# Redesigning a minibinder for RsfS

The target is ribosomal silencing factor RsfS from Liberibacter.

Target sequence: MSADIEKKNQKNNNSDSCLQLVIEVLQETKADDISHIKATPNRPLVCDNMIIVSGRSTKHVSSIADKLISYLKQKKIDVHGVEGLLASNWVLVDLGDIMVHIFHPESRKLYDLESMWT

Starting binder: SLVRELRELVREIDESDEDPQQAFRALVERYLELRAAGGSPPRPIAREFSRAARVIVRKFDERARAAQ

In silico complex, binder last:
Amino acid sequence: MSADIEKKNQKNNNSDSCLQLVIEVLQETKADDISHIKATPNRPLVCDNMIIVSGRSTKHVSSIADKLISYLKQKKIDVHGVEGLLASNWVLVDLGDIMVHIFHPESRKLYDLESMWT
Amino acid sequence: SLVRELRELVREIDESDEDPQQAFRALVERYLELRAAGGSPPRPIAREFSRAARVIVRKFDERARAAQ
Repeated sequence: MSADIEKKNQKNNNSDSCLQLVIEVLQETKADDISHIKATPNRPLVCDNMIIVSGRSTKHVSSIADKLISYLKQKKIDVHGVEGLLASNWVLVDLGDIMVHIFHPESRKLYDLESMWT
Repeated sequence: SLVRELRELVREIDESDEDPQQAFRALVERYLELRAAGGSPPRPIAREFSRAARVIVRKFDERARAAQ
């Protein structure tokens, strides 16, 4: 019991726990069309998990990104890089094992990232 | 090496006027051509891809701001 809890807190915080936290924040900020692509033995990817969401406006996109970054810092999760906040048509929040793409809907249609991995 | 190929591609993307959508597709296609295995990449490869992706997103952001 105690060893299982300790292992889960240390190991899963770096993968499954972090992923769940990210998804929860995206849901709380009302992100639209949350898409989750996971690396598998038969599907090469560029990270363990790629998350793609929409915000309804550039202001909403930046708000989602800011709240995600702030919450991750509160939980002491390293953010490896952030790009795209100035215009907020496409924000990439790079967590290393998880890449989060936050799009304005027009940009999401244009890039169609989901199709590149299928 | 894949790391070297990704760095060279990033340089080409950064120096060109290519549309960021086309740049991102080219990045992914080159990655998939060079990567033989499924699943998650080794950490050095993942780092270089994420750097490339961030360059592309930055260029897109700069173009979007310039169009305002």

Every statement about binding here is a prediction drawn from a modeled interface, so structures and outcomes alike are computed rather than measured.

## Pro41→Leu + Ile56→Val

With Pro41→Leu + Ile56→Val, the binder is predicted to bind worse than the starting design. Its loop residue Pro41 rests against target Val46, whereas leucine finds no lasting partner, and nearby binder Gly39 loses its backbone hydrogen bonds to the target. Position 56 only grazes target Trp90 either way. Proline's rigidity may help shape the loop, though the two replacements are not tested separately.

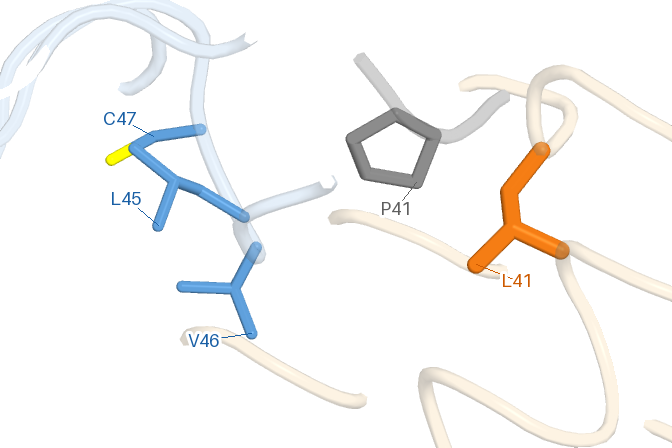
Binder Pro41→Leu near target Leu45, Val46 and Cys47, with the old side chain gray, the new one orange and target residues blue. Each close-up shows one of several predicted models, with close polar atoms joined by dashes; the description keeps to bonds found in a majority of the models.

## Ala46→Lys + Ala53→Met

Predicted affinity increases with Ala46→Lys + Ala53→Met, both in the binder's third helix. The alanines hardly reach the target. Lysine now forms a salt bridge with target Asp48, and methionine lays its flexible, nonpolar chain against target Trp90. Longer reach at either site could explain the gain, and both replacements carry forward.

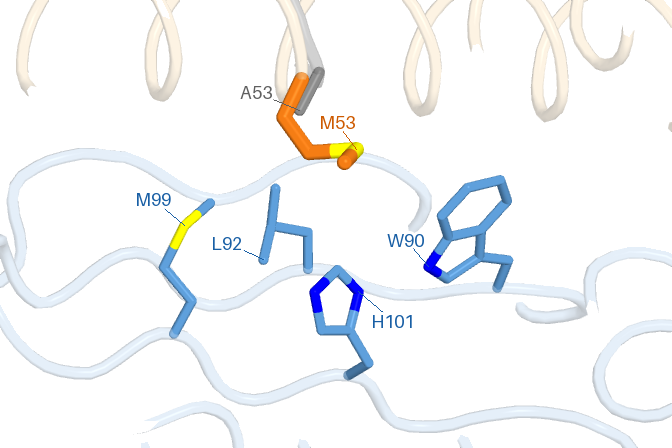
Binder Ala53→Met among target Trp90, Leu92, Met99 and His101.

## Tyr31→Lys + Asp61→Tyr

The variant Tyr31→Lys + Asp61→Tyr is a far poorer predicted binder than the best design so far. Beforehand, Tyr31 in the binder's second helix nestles among target Pro44, Leu45, Val46 and Trp117, while Asp61 in its third helix hydrogen-bonds to the backbone of target Ala87. The variant cannot be placed reliably on the target, so its contacts are unknown. A charge in a nonpolar patch and a bulky ring against a loop are both plausible problems.

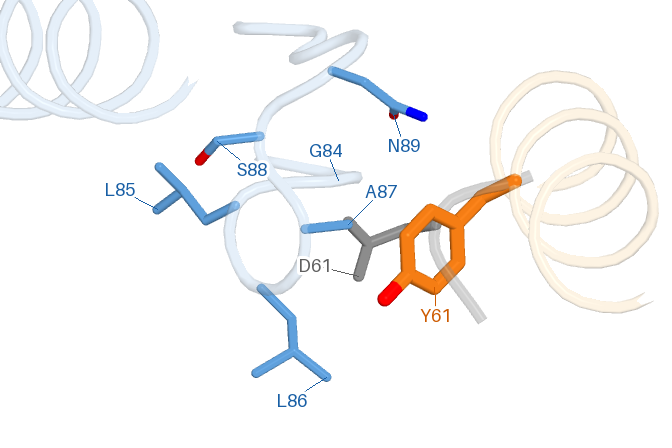
Binder Asp61→Tyr beside the target loop from Gly84 to Asn89.

## Tyr31→Phe + Asp61→Ala

Tyr31→Phe + Asp61→Ala leaves predicted affinity about the same and is not kept. Phenylalanine retains tyrosine's nonpolar neighbors but lacks the hydroxyl that bonds to the backbone of target Leu45. Alanine still touches target Gly84 while giving up the bond to target Ala87. Those hydrogen bonds appear dispensable here, which suggests that the previous variant suffers more from the side chains it introduces.

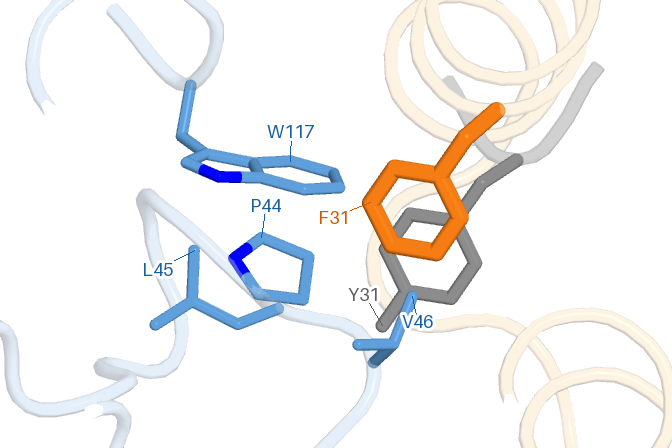
Binder Tyr31→Phe with target Pro44, Leu45, Val46 and Trp117.

## Ile56→Trp + Phe60→Leu

Predicted affinity decreases sharply with Ile56→Trp + Phe60→Leu. In the binder's third helix, Phe60 spans target Asn89, Trp90, Ser107 and Tyr111, and leucine reaches only the aromatic members of that group. Despite its size, the new tryptophan fails to keep isoleucine's contact with target Trp90, and binder Met53 loses that partner too. The fit around this target ring seems to suffer, through either replacement or both.

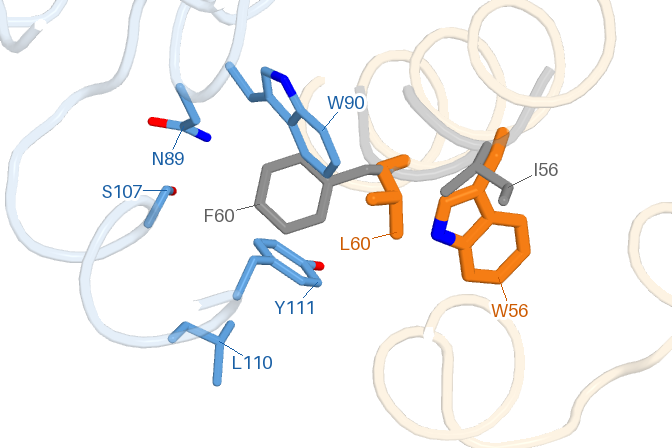
Binder Ile56→Trp + Phe60→Leu near target Asn89, Trp90, Ser107 and Tyr111.

## Tyr31→Phe + Lys46→Pro

A binder carrying Tyr31→Phe + Lys46→Pro is predicted to bind worse. The salt bridge to target Asp48 disappears, and neither new residue holds a steady contact. Since the same phenylalanine sits comfortably in an earlier variant, suspicion falls on proline, which lacks a backbone hydrogen-bond donor and may alter the third helix.

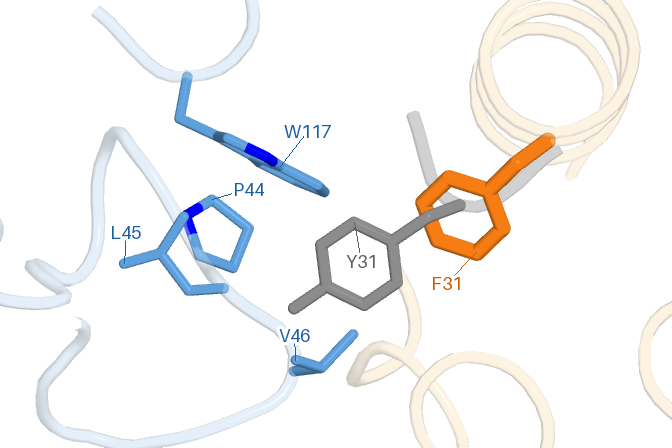
Binder Tyr31→Phe, shown with target Pro44, Leu45, Val46 and Trp117.

## Phe60→Gly + Arg65→Asp

Phe60→Gly + Arg65→Asp makes a poorer predicted binder. Glycine offers a backbone hydrogen bond to target Tyr111, but nothing to fill the space the ring leaves beside target Trp90. Farther along the helix, aspartate keeps arginine's contact with target Ala87 and loses target Leu86. Lost packing and glycine's tendency to loosen helices are reasonable explanations, although the charge reversal may also contribute.

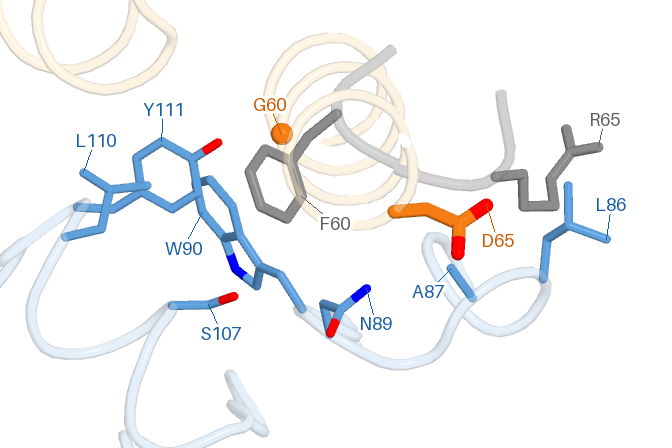
Binder Phe60→Gly + Arg65→Asp with target Leu86, Ala87, Trp90 and Tyr111.

## Gln21→Glu + Arg54→His

The variant Gln21→Glu + Arg54→His is predicted to bind about as well as the best design so far, which stays in place. In the binder's second helix, glutamate gives up glutamine's hydrogen bonds and only brushes target Tyr111. In the third, histidine trades arginine's salt bridge with target Asp94 for hydrogen bonds to target Glu83 and Asp94. This acidic patch seems able to accept another polar partner.

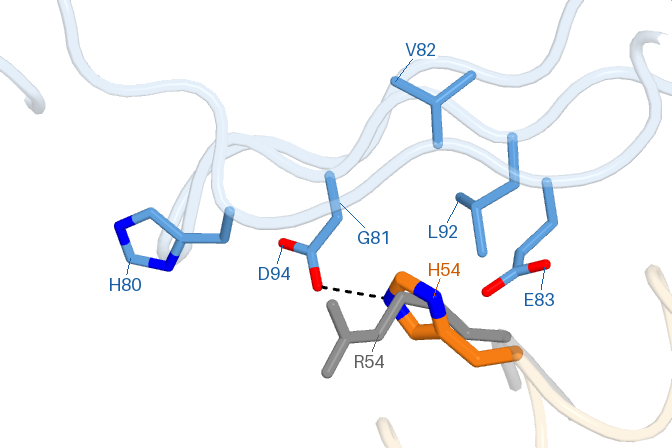
Binder Arg54→His facing target Gly81, Glu83, Leu92 and Asp94.

## Leu32→Phe + Ser50→Arg

Leu32→Phe + Ser50→Arg yields a better predicted binder. Both old side chains make only glancing contact. From the second helix, phenylalanine now meets target Met116. From the third, arginine forms a salt bridge with target Asp94, hydrogen-bonds to the backbone of target Val46 and lies along target Gly96 and Met99.

Arginine's long stem and charged tip seem well matched to this mixed surface, but the ring may share the credit. Both replacements carry forward, even though binder Lys46 loses its salt bridge.

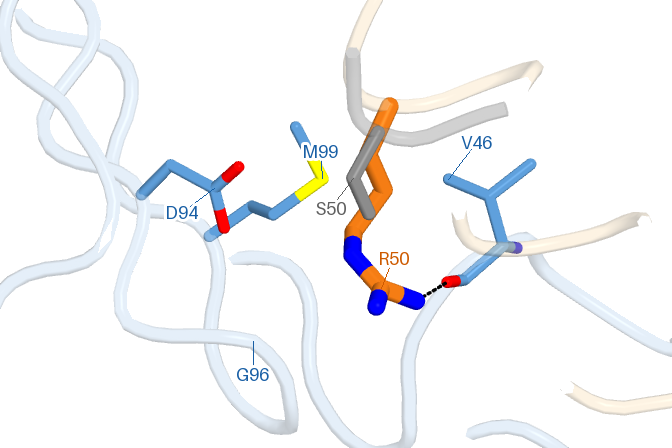
Binder Ser50→Arg among target Val46, Asp94, Gly96 and Met99.

## Asp61→Ile + Gln68→Ser

With Asp61→Ile + Gln68→Ser, the design is predicted to bind far worse. Binder Asp61 by now hydrogen-bonds to the backbone of target Leu85, Leu86 and Ala87. Isoleucine's side chain cannot do this, and it meets target Glu83 and Trp90 instead. The whole binder shifts, and its Gln21 loses its packing against target Leu110 and Tyr111. The binder's terminal Gln68 has little contact to lose, so isoleucine is the likelier cause.

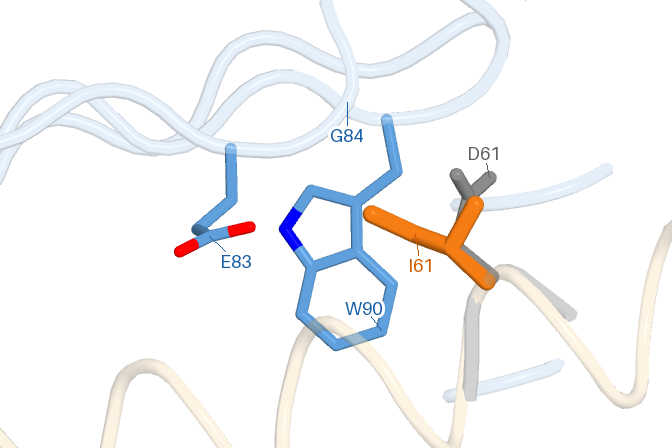
Binder Asp61→Ile near target Glu83, Gly84 and Trp90, with the old binder laid onto the new pose.

## Val28→Glu + Asp61→Glu

Predicted affinity decreases with Val28→Glu + Asp61→Glu. Position 28, in the binder's second helix, still touches target Met116, and binder Glu61 keeps the backbone bonds to target Leu86 and Ala87, though not Leu85. Such modest contact changes explain little. There may be a cost to putting a charge beside methionine, or to lengthening the acid at the loop.

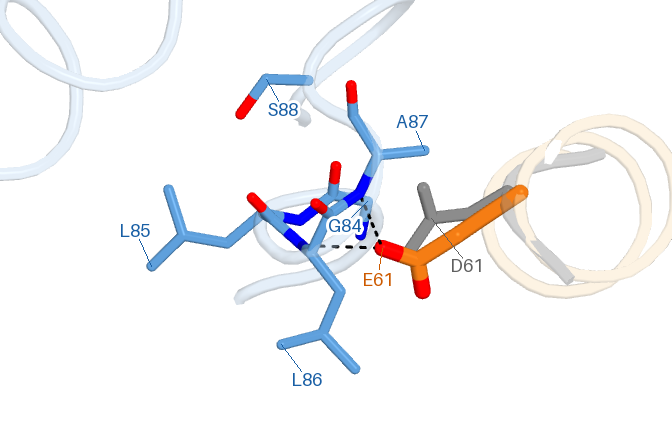
Binder Asp61→Glu along the target loop from Gly84 to Ser88.

## Phe32→Val + Lys46→Ile

The pair Phe32→Val + Lys46→Ile gives a poorer predicted binder. Valine loses the ring's contact with target Met116, while isoleucine touches target Val46 just as lysine does. Reduced reach at binder position 32 is the more visible explanation, but removing a positive charge could matter too.

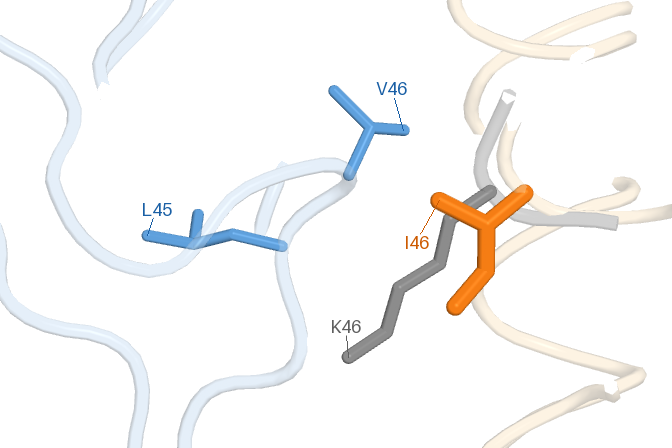
Binder Lys46→Ile next to target Leu45 and Val46.

## Ser40→Glu + Arg65→Leu

Predicted affinity is essentially unchanged by Ser40→Glu + Arg65→Leu, and neither is kept. In the binder's loop, serine's contact with target Pro44 gives way to a faint one between glutamate and target Leu45. Leucine preserves arginine's contact with target Leu86. Both positions look tolerant, unless opposing effects cancel.

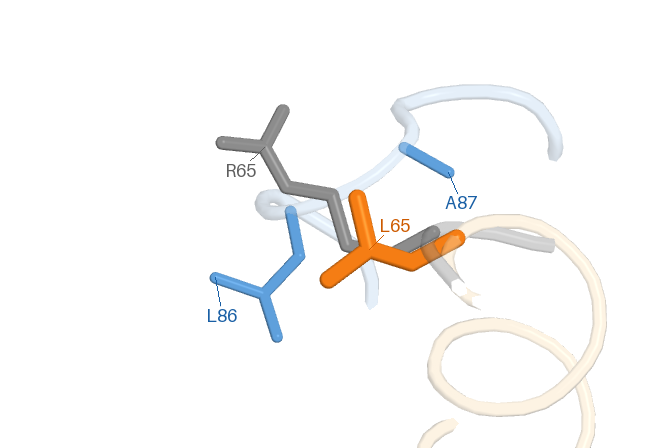
Binder Arg65→Leu beside target Leu86 and Ala87.

## Phe60→Ile + Asp61→Glu

The variant Phe60→Ile + Asp61→Glu is predicted to bind worse. Like leucine before it, isoleucine touches target Trp90 and Tyr111 but misses Asn89 and Ser107. Glutamate again bonds to the target loop without engaging Leu85. Each replacement preserves the general chemistry, so shape may be what matters at one or both sites.

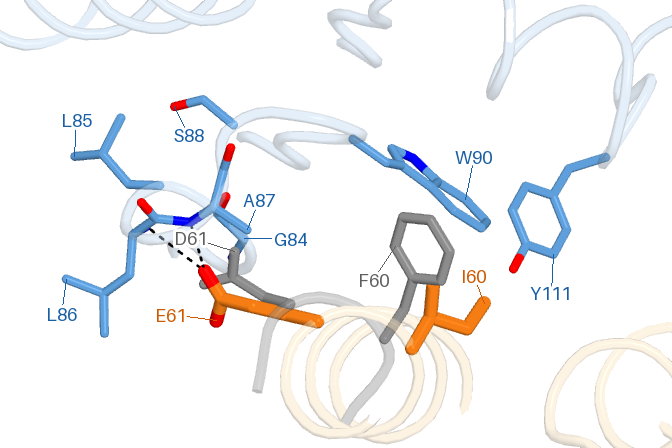
Binder Phe60→Ile + Asp61→Glu with target Gly84 through Ser88, Trp90 and Tyr111.

## Phe49→Ile + Asp61→Ile

Phe49→Ile + Asp61→Ile brings a large decrease in predicted affinity. Position 49, in the binder's third helix, keeps its contact with target Val46. Binder Ile61 again abandons the loop for target Trp90, and the binder shifts, losing packing against target Leu110 and Tyr111. Seeing this pattern with a different companion replacement strengthens the case against a branched, nonpolar side chain at position 61.

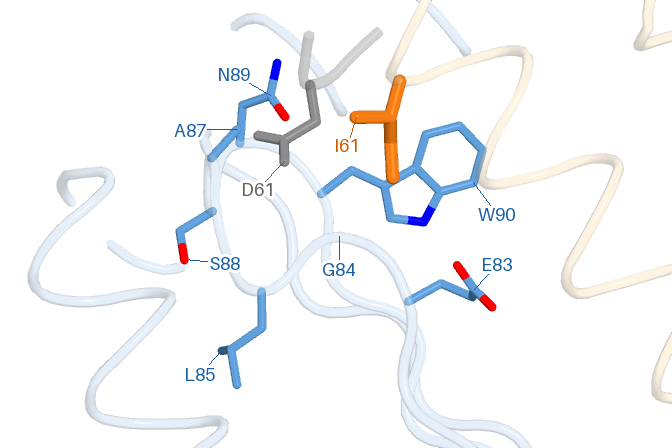
Binder Asp61→Ile near target Gly84, Leu85, Ala87 and Trp90.

## Gln21→Leu + Phe24→Leu

With Gln21→Leu + Phe24→Leu in its second helix, the binder is predicted to bind better. Its Leu21 keeps the contacts with target Leu110 and Tyr111, including a hydrogen bond made through its own backbone. Binder Leu24 stays against target Tyr111 and Met116 but no longer reaches Leu113.

Nearby, binder Val28 gains target Trp117, and binder Tyr31 and Phe32 settle against target Pro44, although Phe32 leaves target Met116. A more nonpolar helix face may seat better on this hydrophobic surface. Both replacements carry forward.

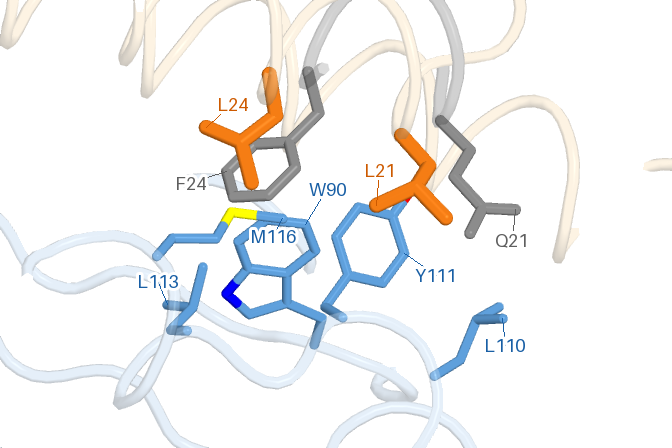
Binder Gln21→Leu + Phe24→Leu facing target Leu110, Tyr111, Leu113 and Met116.

## Lys46→Arg + Arg54→Val

Lys46→Arg + Arg54→Val produces a poorer predicted binder than the best design so far. Binder position 46 touches target Val46 either way. Valine, however, retains only target Glu83 among arginine's partners, and target Asp94 loses its salt bridges to binder positions 54 and 50. Because histidine is tolerated at 54 in an earlier variant, the likely problem is losing a polar partner for the acidic patch.

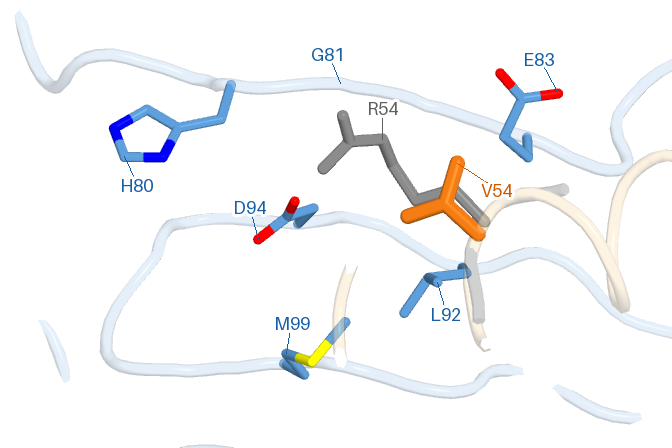
Binder Arg54→Val opposite target Gly81, Glu83, Leu92 and Asp94.

## The final design

The best design overall combines Gln21→Leu + Phe24→Leu + Leu32→Phe + Ala46→Lys + Ser50→Arg + Ala53→Met, and it is predicted to bind far better than the start.

Final sequence: SLVRELRELVREIDESDEDPLQALRALVERYFELRAAGGSPPRPIKREFRRAMRVIVRKFDERARAAQ

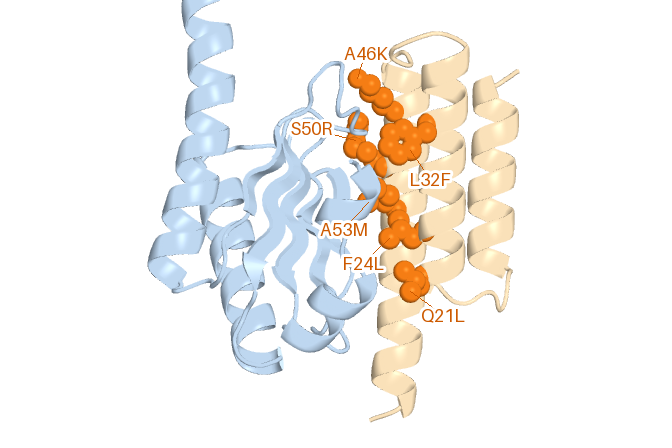
The whole final complex, with the target pale blue, the binder pale orange and side chains that differ from the start as orange spheres.

## What RsfS wants from a binder

On the binder's second helix, the predictions favor a nonpolar face. Its Leu21, Leu24 and Val28 cover target Leu110, Tyr111, Met116 and Trp117, while aromatic rings at binder positions 31 and 32 meet target Pro44 and Trp117.

On the third helix, they favor long, positively charged or hydrogen-bonding side chains at 50 and 54, facing target Asp94. Nonpolar binder residues surround them: Phe49 against target Val46, Met53 against target Met99 and Trp117, and Val57 against target Trp90 and Leu92. Farther along, the preferred binder residues are Phe60, beside target Trp90 and Tyr111, and a compact Asp61 at the backbone of target Leu85 to Ala87, though alanine is tolerated there in one variant.

Since replacements come in pairs, individual blame remains an inference. The predictions argue most consistently against isoleucine or larger side chains at binder position 61 and against removing the ring at 60. They also disfavor variants with a charge at 28 or 31, valine at 32 or 54, proline at 46, or leucine in place of the binder's Pro41.